# Reviewing a nanobody series against a bacterial prolyl isomerase

The target is a bacterial peptidyl-prolyl cis-trans isomerase, an enzyme that speeds rotation about the peptide bond preceding proline.

Target sequence: MPSDKNRIYLLGLAILVGAATLYFNSKKGADFPAPSTSNQEIIVTNSASADTITTASGLQYRVLTEGSGTESPGPTNVVTVHYSGKLTNGVEFDSSYQRNQPASFPVNGVIRGWTEALQLMHVGDKWELTIPPDLGYGSRGAGNAIPPDATLIFEVELLEIK

Starting nanobody (VHH): QVQLVESGGGLVQAGGSLRLSCAASHLTLSNRAMAWFRRAPGKEREFVAAIGGSDGSTYYADSVKGRFTISRDHAKNTVSLQMNSLRPEDTAVYYCAASRLLFLLWSPSTSLYDYWGQGTRVTVSA

Numbering is sequential along each chain and follows no antibody scheme. The target's site combines aromatic residues from strands (Y83, F93, F105, F154) and helices (W114, Y137) with loops around N108–I111 and R140–I146. The starting binder engages it mainly through CDR3.

All structures and outcomes here are computed, and none has been confirmed by experiment. Each variant is compared with its parent, the best design up to that point.

## 1. L101Y

The binder's L101, in CDR3, only grazes target Y83, D94 and R99. Upon L101Y, the complex is predicted to form far more readily, and this variant becomes the parent.

The tyrosine rests against target F105, probably because its ring suits this aromatic surface. Contact with target P106 also passes from binder W106 and P108 to S107.

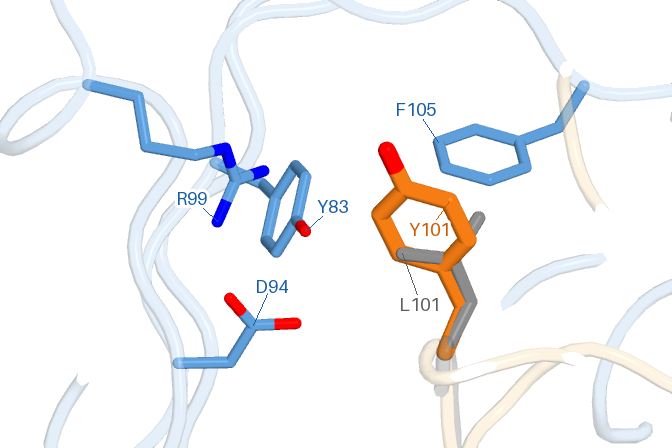
L101Y, with the old binder laid onto the new pose, shows the old side chain in gray, the new in orange and target Y83, D94, R99 and F105 in blue. Only one of the repeated predictions is pictured each time, with dashes for its possible hydrogen bonds; only those that persist from model to model count as bonds in the text.

## 2. L102V and L112N

In CDR3, L102 touches target Y137 and A142, and L112 touches target F105. Introduced together, L102V and L112N improve the predicted affinity, and both are kept.

V102 meets target F93 and Y137, while N112 stays against target F105 and hydrogen-bonds to the S104 backbone. Binder R100 gains contact with target R99, and framework H74 loses a hydrogen bond to target R140. Either swap could account for the gain.

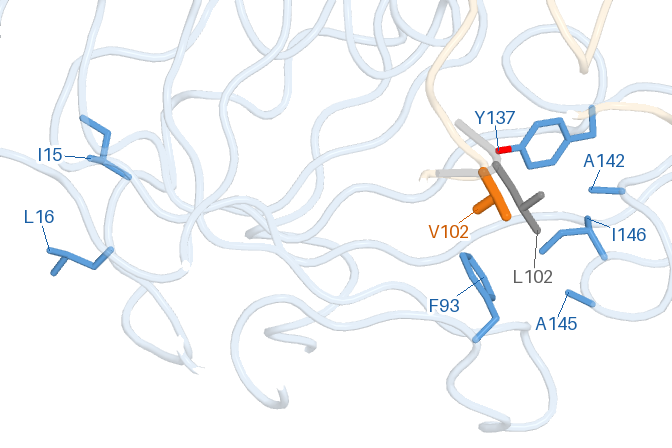
L102V is shown with target F93, Y137, A142 and I146.

## 3. R100Y and L104Y

Binder R100 lies against target R99 despite their like charges, and L104 skims target F105, P106, G109 and V110. With R100Y and L104Y applied, binding is expected to fall sharply, so the parent stays.

No reliable pose emerges. Two more rings may crowd CDR3, but there are no contacts to confirm this.

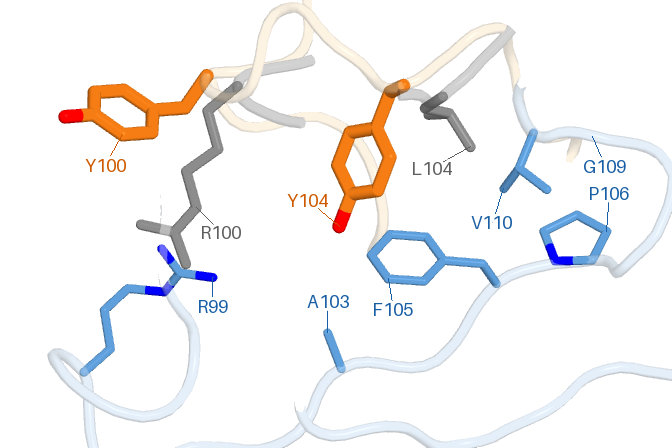
R100Y and L104Y are laid onto the parent's pose near target R99, F105, P106 and V110.

## 4. V102W and S107H

Binder V102 contacts target F93 and Y137, and S107 sits against target P106. Upon V102W and S107H, the modelled complex forms far less readily, and neither swap is kept.

W102 additionally reaches target A145 and I146, and H107 still meets P106. However, binder L105 loses target I111, and W106 loses its hydrogen bond to the target's N108 backbone. The added bulk may push CDR3 away from that loop.

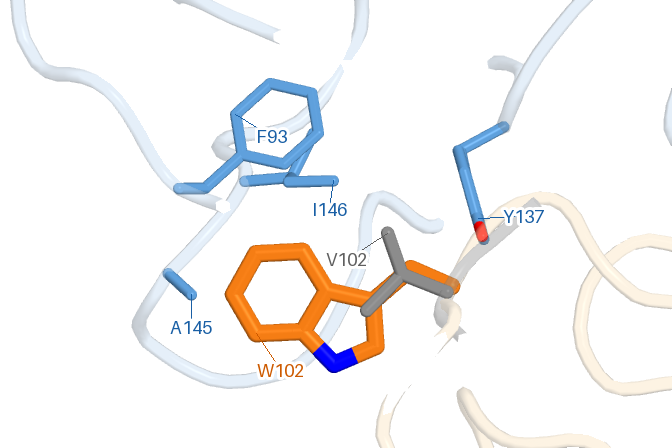
V102W appears among target F93, Y137, A145 and I146.

## 5. S54R and L104I

S54, in CDR2, touches target Y137, while binder L104 has only glancing contacts around target F105. Introduced into the binder, S54R and L104I severely compromise the computed affinity and are dropped.

I104 meets target F105. R54 contacts target G136, Y137 and R140 but approaches the target's R112, which may repel it. Binder N31, Y101 and F103 lose their contacts with target A142, F105 and I111, respectively.

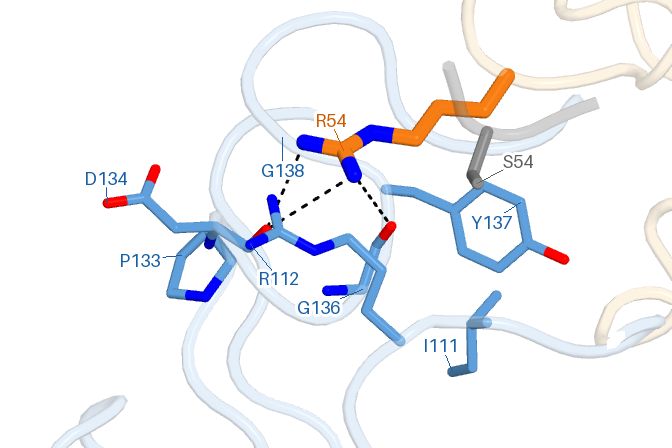
S54R is shown near target R112, G136 and Y137.

## 6. Y101N and S107Y

In this parent, Y101 lies against target Y83, A103 and F105, and S107 against target P106. With Y101N and S107Y applied, predicted binding is greatly reduced, and the parent stands.

The binder cannot be placed with confidence. Removing one ring, adding the other or both could be responsible.

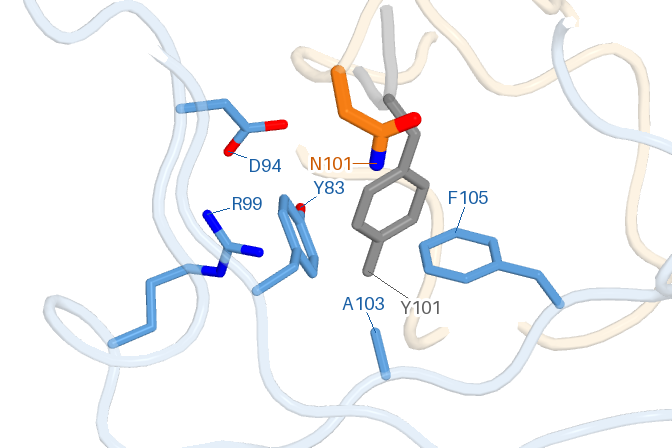
Y101N appears beside target Y83, R99, A103 and F105.

## 7. Y101R

This swap alone replaces the tyrosine touching target Y83, A103 and F105. Upon Y101R, the complex is predicted to form less readily, so tyrosine stays.

Arginine gives up that packing and brings a positive charge near target R99, both likely costs. Binder W106 also loses its hydrogen bond to the target's N108 backbone.

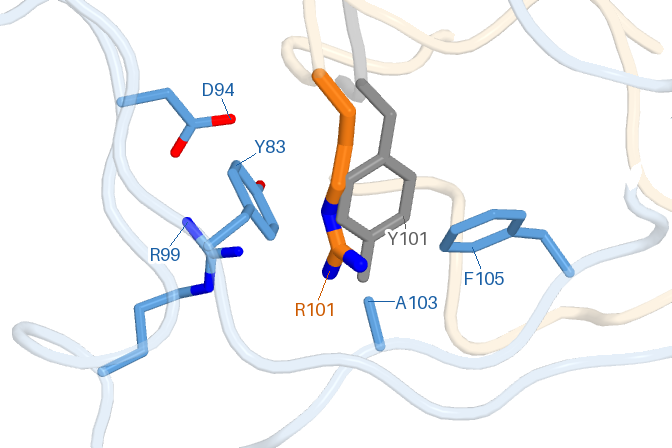
Y101R is shown with target Y83, D94, R99, A103 and F105.

## 8. S30F

S30, in CDR1, just brushes target G143. Introduced into the binder, S30F leaves the predicted affinity about the same and is not carried forward.

F30 leans on target R140 and forms a backbone hydrogen bond with target G143. These added contacts bring no clear benefit, perhaps because they lie at the site's edge.

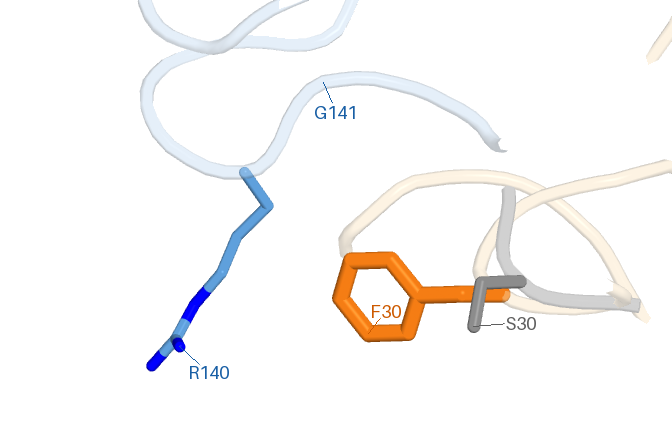
S30F appears next to target R140 and G141.

## 9. R32Y and G53R

Neither R32 in CDR1 nor G53 in CDR2 holds a consistent contact with the target. With R32Y and G53R applied, modelled binding is enhanced, and the pair joins the parent.

R53 lies against target Y137 and A142, while Y32 still makes no lasting contact. Binder N31 trades target A142 for a hydrogen bond to the N144 backbone, and binder L104 and L105 gain target F105 and Y137, respectively. Binder S54 and R100 lose their packing. The arginine's reach plausibly helps, but an indirect effect of R32Y cannot be excluded.

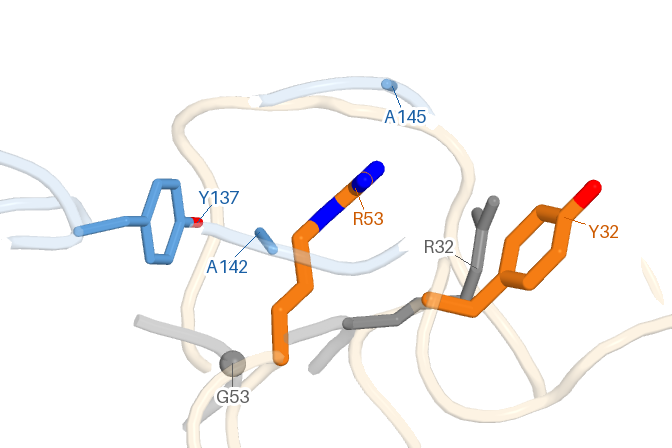
G53R and R32Y are shown with target Y137, A142 and A145.

## 10. S54W and N112S

Binder S54 now hydrogen-bonds to target R140, and N112 engages target S104 and F105. Upon S54W and N112S, the complex is expected to form less readily, and both are set aside.

W54 replaces the hydrogen bond with packing against R140. S112 keeps the bond to the S104 backbone but no longer reaches F105, and binder L105 loses target Y137. Any of these losses may matter.

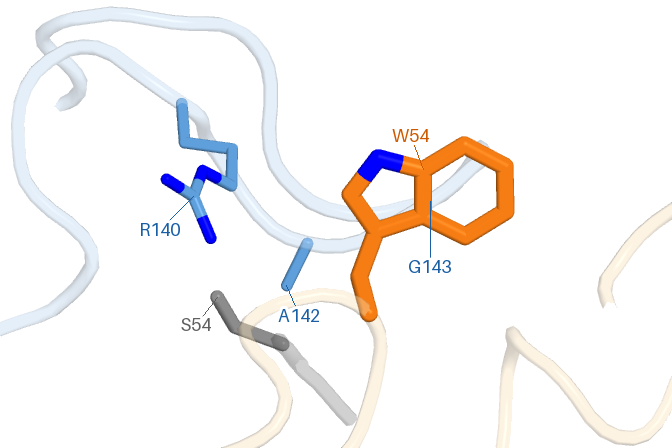
S54W is shown near target R140, A142 and G143, with the old binder laid onto the new pose.

## 11. V102Y and W106S

Binder V102 touches target F93 and I146, while W106 covers target N108 and G109 and hydrogen-bonds to both backbones. Introduced together, V102Y and W106S give a much poorer predicted affinity, leaving the parent unchanged.

Y102 exchanges target F93 for A145, and S106 retains only the backbone bond to G109. Losing the tryptophan's broad surface is a likely cost, though bulk at binder position 102 may contribute.

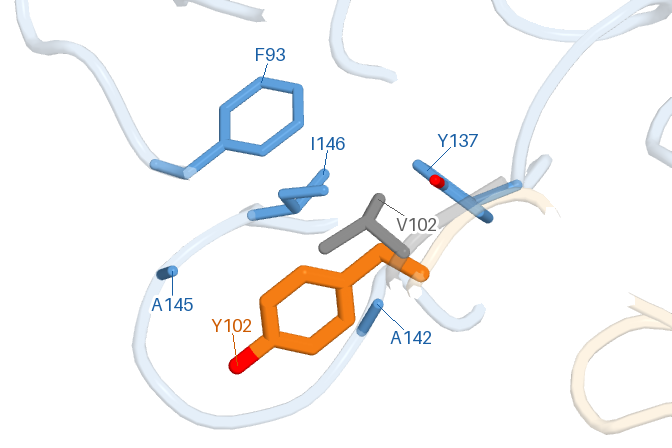
V102Y appears among target F93, Y137, A145 and I146.

## 12. S54I and S107V

The binder's S54 bonds to target R140, and its S107 adjoins target P106. With S54I and S107V applied, computed binding drops steeply, and both serines stay.

The variant has no dependable pose to interpret. Branched, nonpolar side chains may fit poorly at one or both positions.

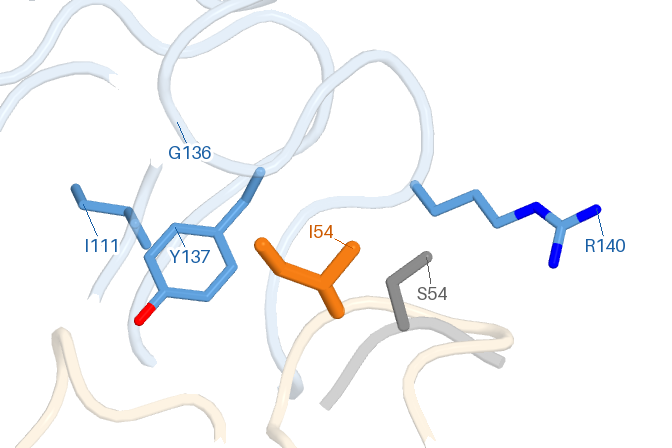
S54I is shown with target I111, G136, Y137 and R140.

## 13. S54M and F103Y

Binder F103 nestles among target Y83, F105, V110, I111, W114 and F154, while S54 bonds to target R140. Upon S54M and F103Y, the complex is predicted to form far less readily, and neither is retained.

Y103 keeps its backbone bond to target I111 but stops packing against I111 and F154, suggesting that this hydrophobic pocket accommodates a hydroxyl poorly. M54, which touches target Y137 and bonds to R140 through its own backbone, may share the blame.

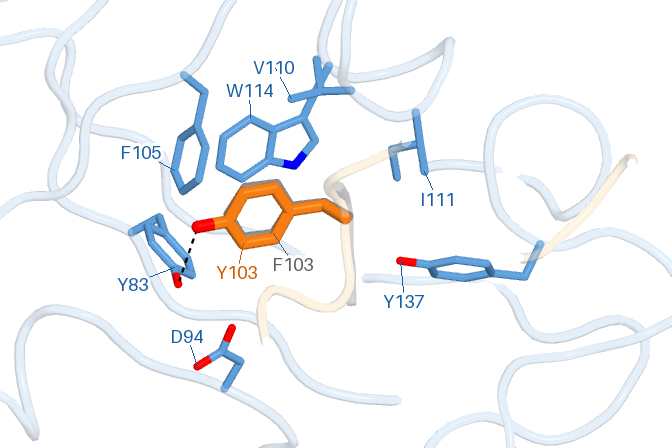
F103Y appears with target Y83, F105, V110, I111 and W114.

## 14. L104F and L105G

Binder L104 touches target F105, and L105 spans target G109, V110, I111 and Y137, with a backbone bond to G109. Introduced into the binder, L104F and L105G greatly weaken the modelled affinity and are discarded.

The pose is uncertain. Glycine removes a well-packed side chain and probably loosens CDR3, although the phenylalanine's effect cannot be separated.

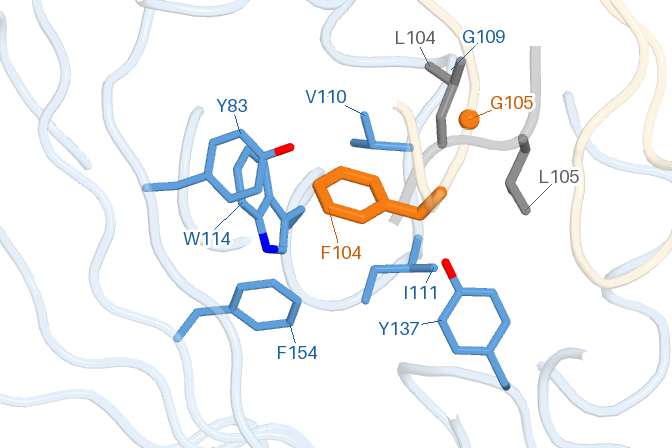
L104F and L105G are shown near target G109, V110, I111 and Y137.

## 15. Y101R

This swap recurs in the parent carrying Y32 and R53, where Y101 contacts target Y83 and F105. With Y101R applied, predicted binding is again reduced, and tyrosine remains.

R101 once more sits near target R99, while binder F103, L104 and L105 each lose some packing. The repeat supports lost ring contact and charge repulsion as explanations.

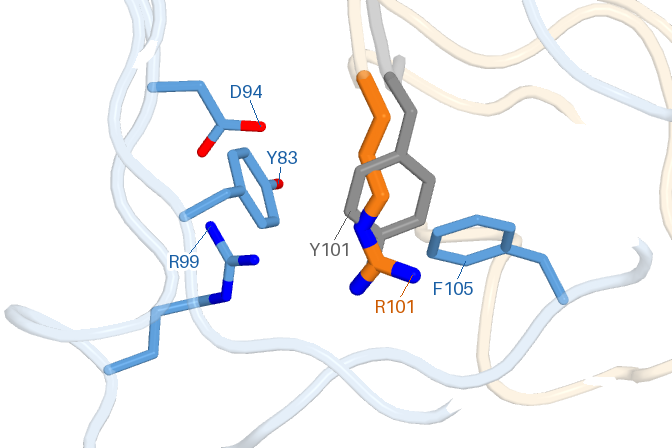
Y101R appears beside target Y83, D94, R99 and F105.

## 16. G56W and S107L

G56, in CDR2, scarcely reaches target R140, and binder S107 rests on target P106. Upon G56W and S107L, the complex is expected to form much less readily, so the parent is kept.

No trustworthy pose is available to explain this. Crowding at binder position 107 would fit the other swaps there, but W56 may also interfere.

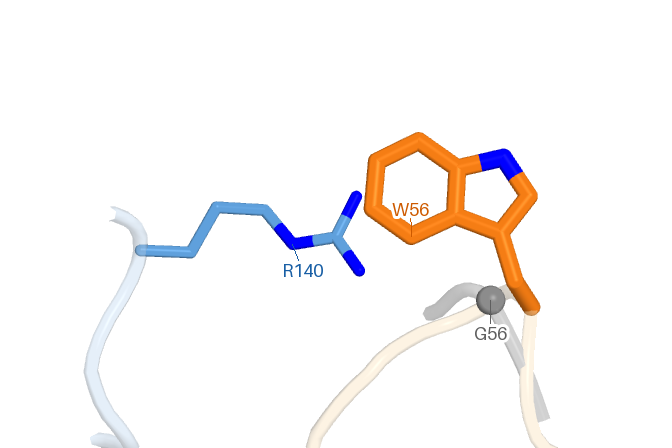
G56W is laid onto the parent's pose beside target R140.

## The resulting design

Variant 9 is the best overall and ranks far above the start in predicted binding. It carries R32Y, G53R, L101Y, L102V and L112N.

Final sequence: QVQLVESGGGLVQAGGSLRLSCAASHLTLSNYAMAWFRRAPGKEREFVAAIGRSDGSTYYADSVKGRFTISRDHAKNTVSLQMNSLRPEDTAVYYCAASRYVFLLWSPSTSNYDYWGQGTRVTVSA

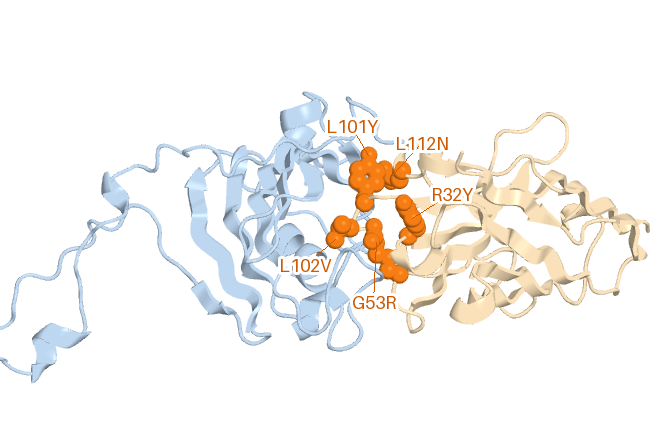
The whole final complex shows the target in pale blue, the binder in pale orange and the side chains that differ from the start as orange spheres.

## What this target wants

The predictions favor a hydrophobic CDR3 secured by backbone hydrogen bonds. Binder F103 fills the aromatic pocket, while L105 and W106 lie along the target's N108–I111 loop. The clearest evidence is for tyrosine at binder position 101, which beats both leucine and arginine in single swaps.

The other preferences come from paired swaps and are less certain. On the binder, they point to a compact valine at 102, an asparagine at 112 that both packs and hydrogen-bonds, and arginine at 53 together with tyrosine at 32. Serine is favored at 54 and 107, where every variant with a larger residue fares worse.

The predictions argue against placing new positive charge near target R99 or R112, putting large rings at binder 102 or 104, adding a hydroxyl to binder F103, and trimming binder L105 or W106. New contacts alone are a poor guide, so a swap should also be judged by how much of the existing CDR3 packing it preserves.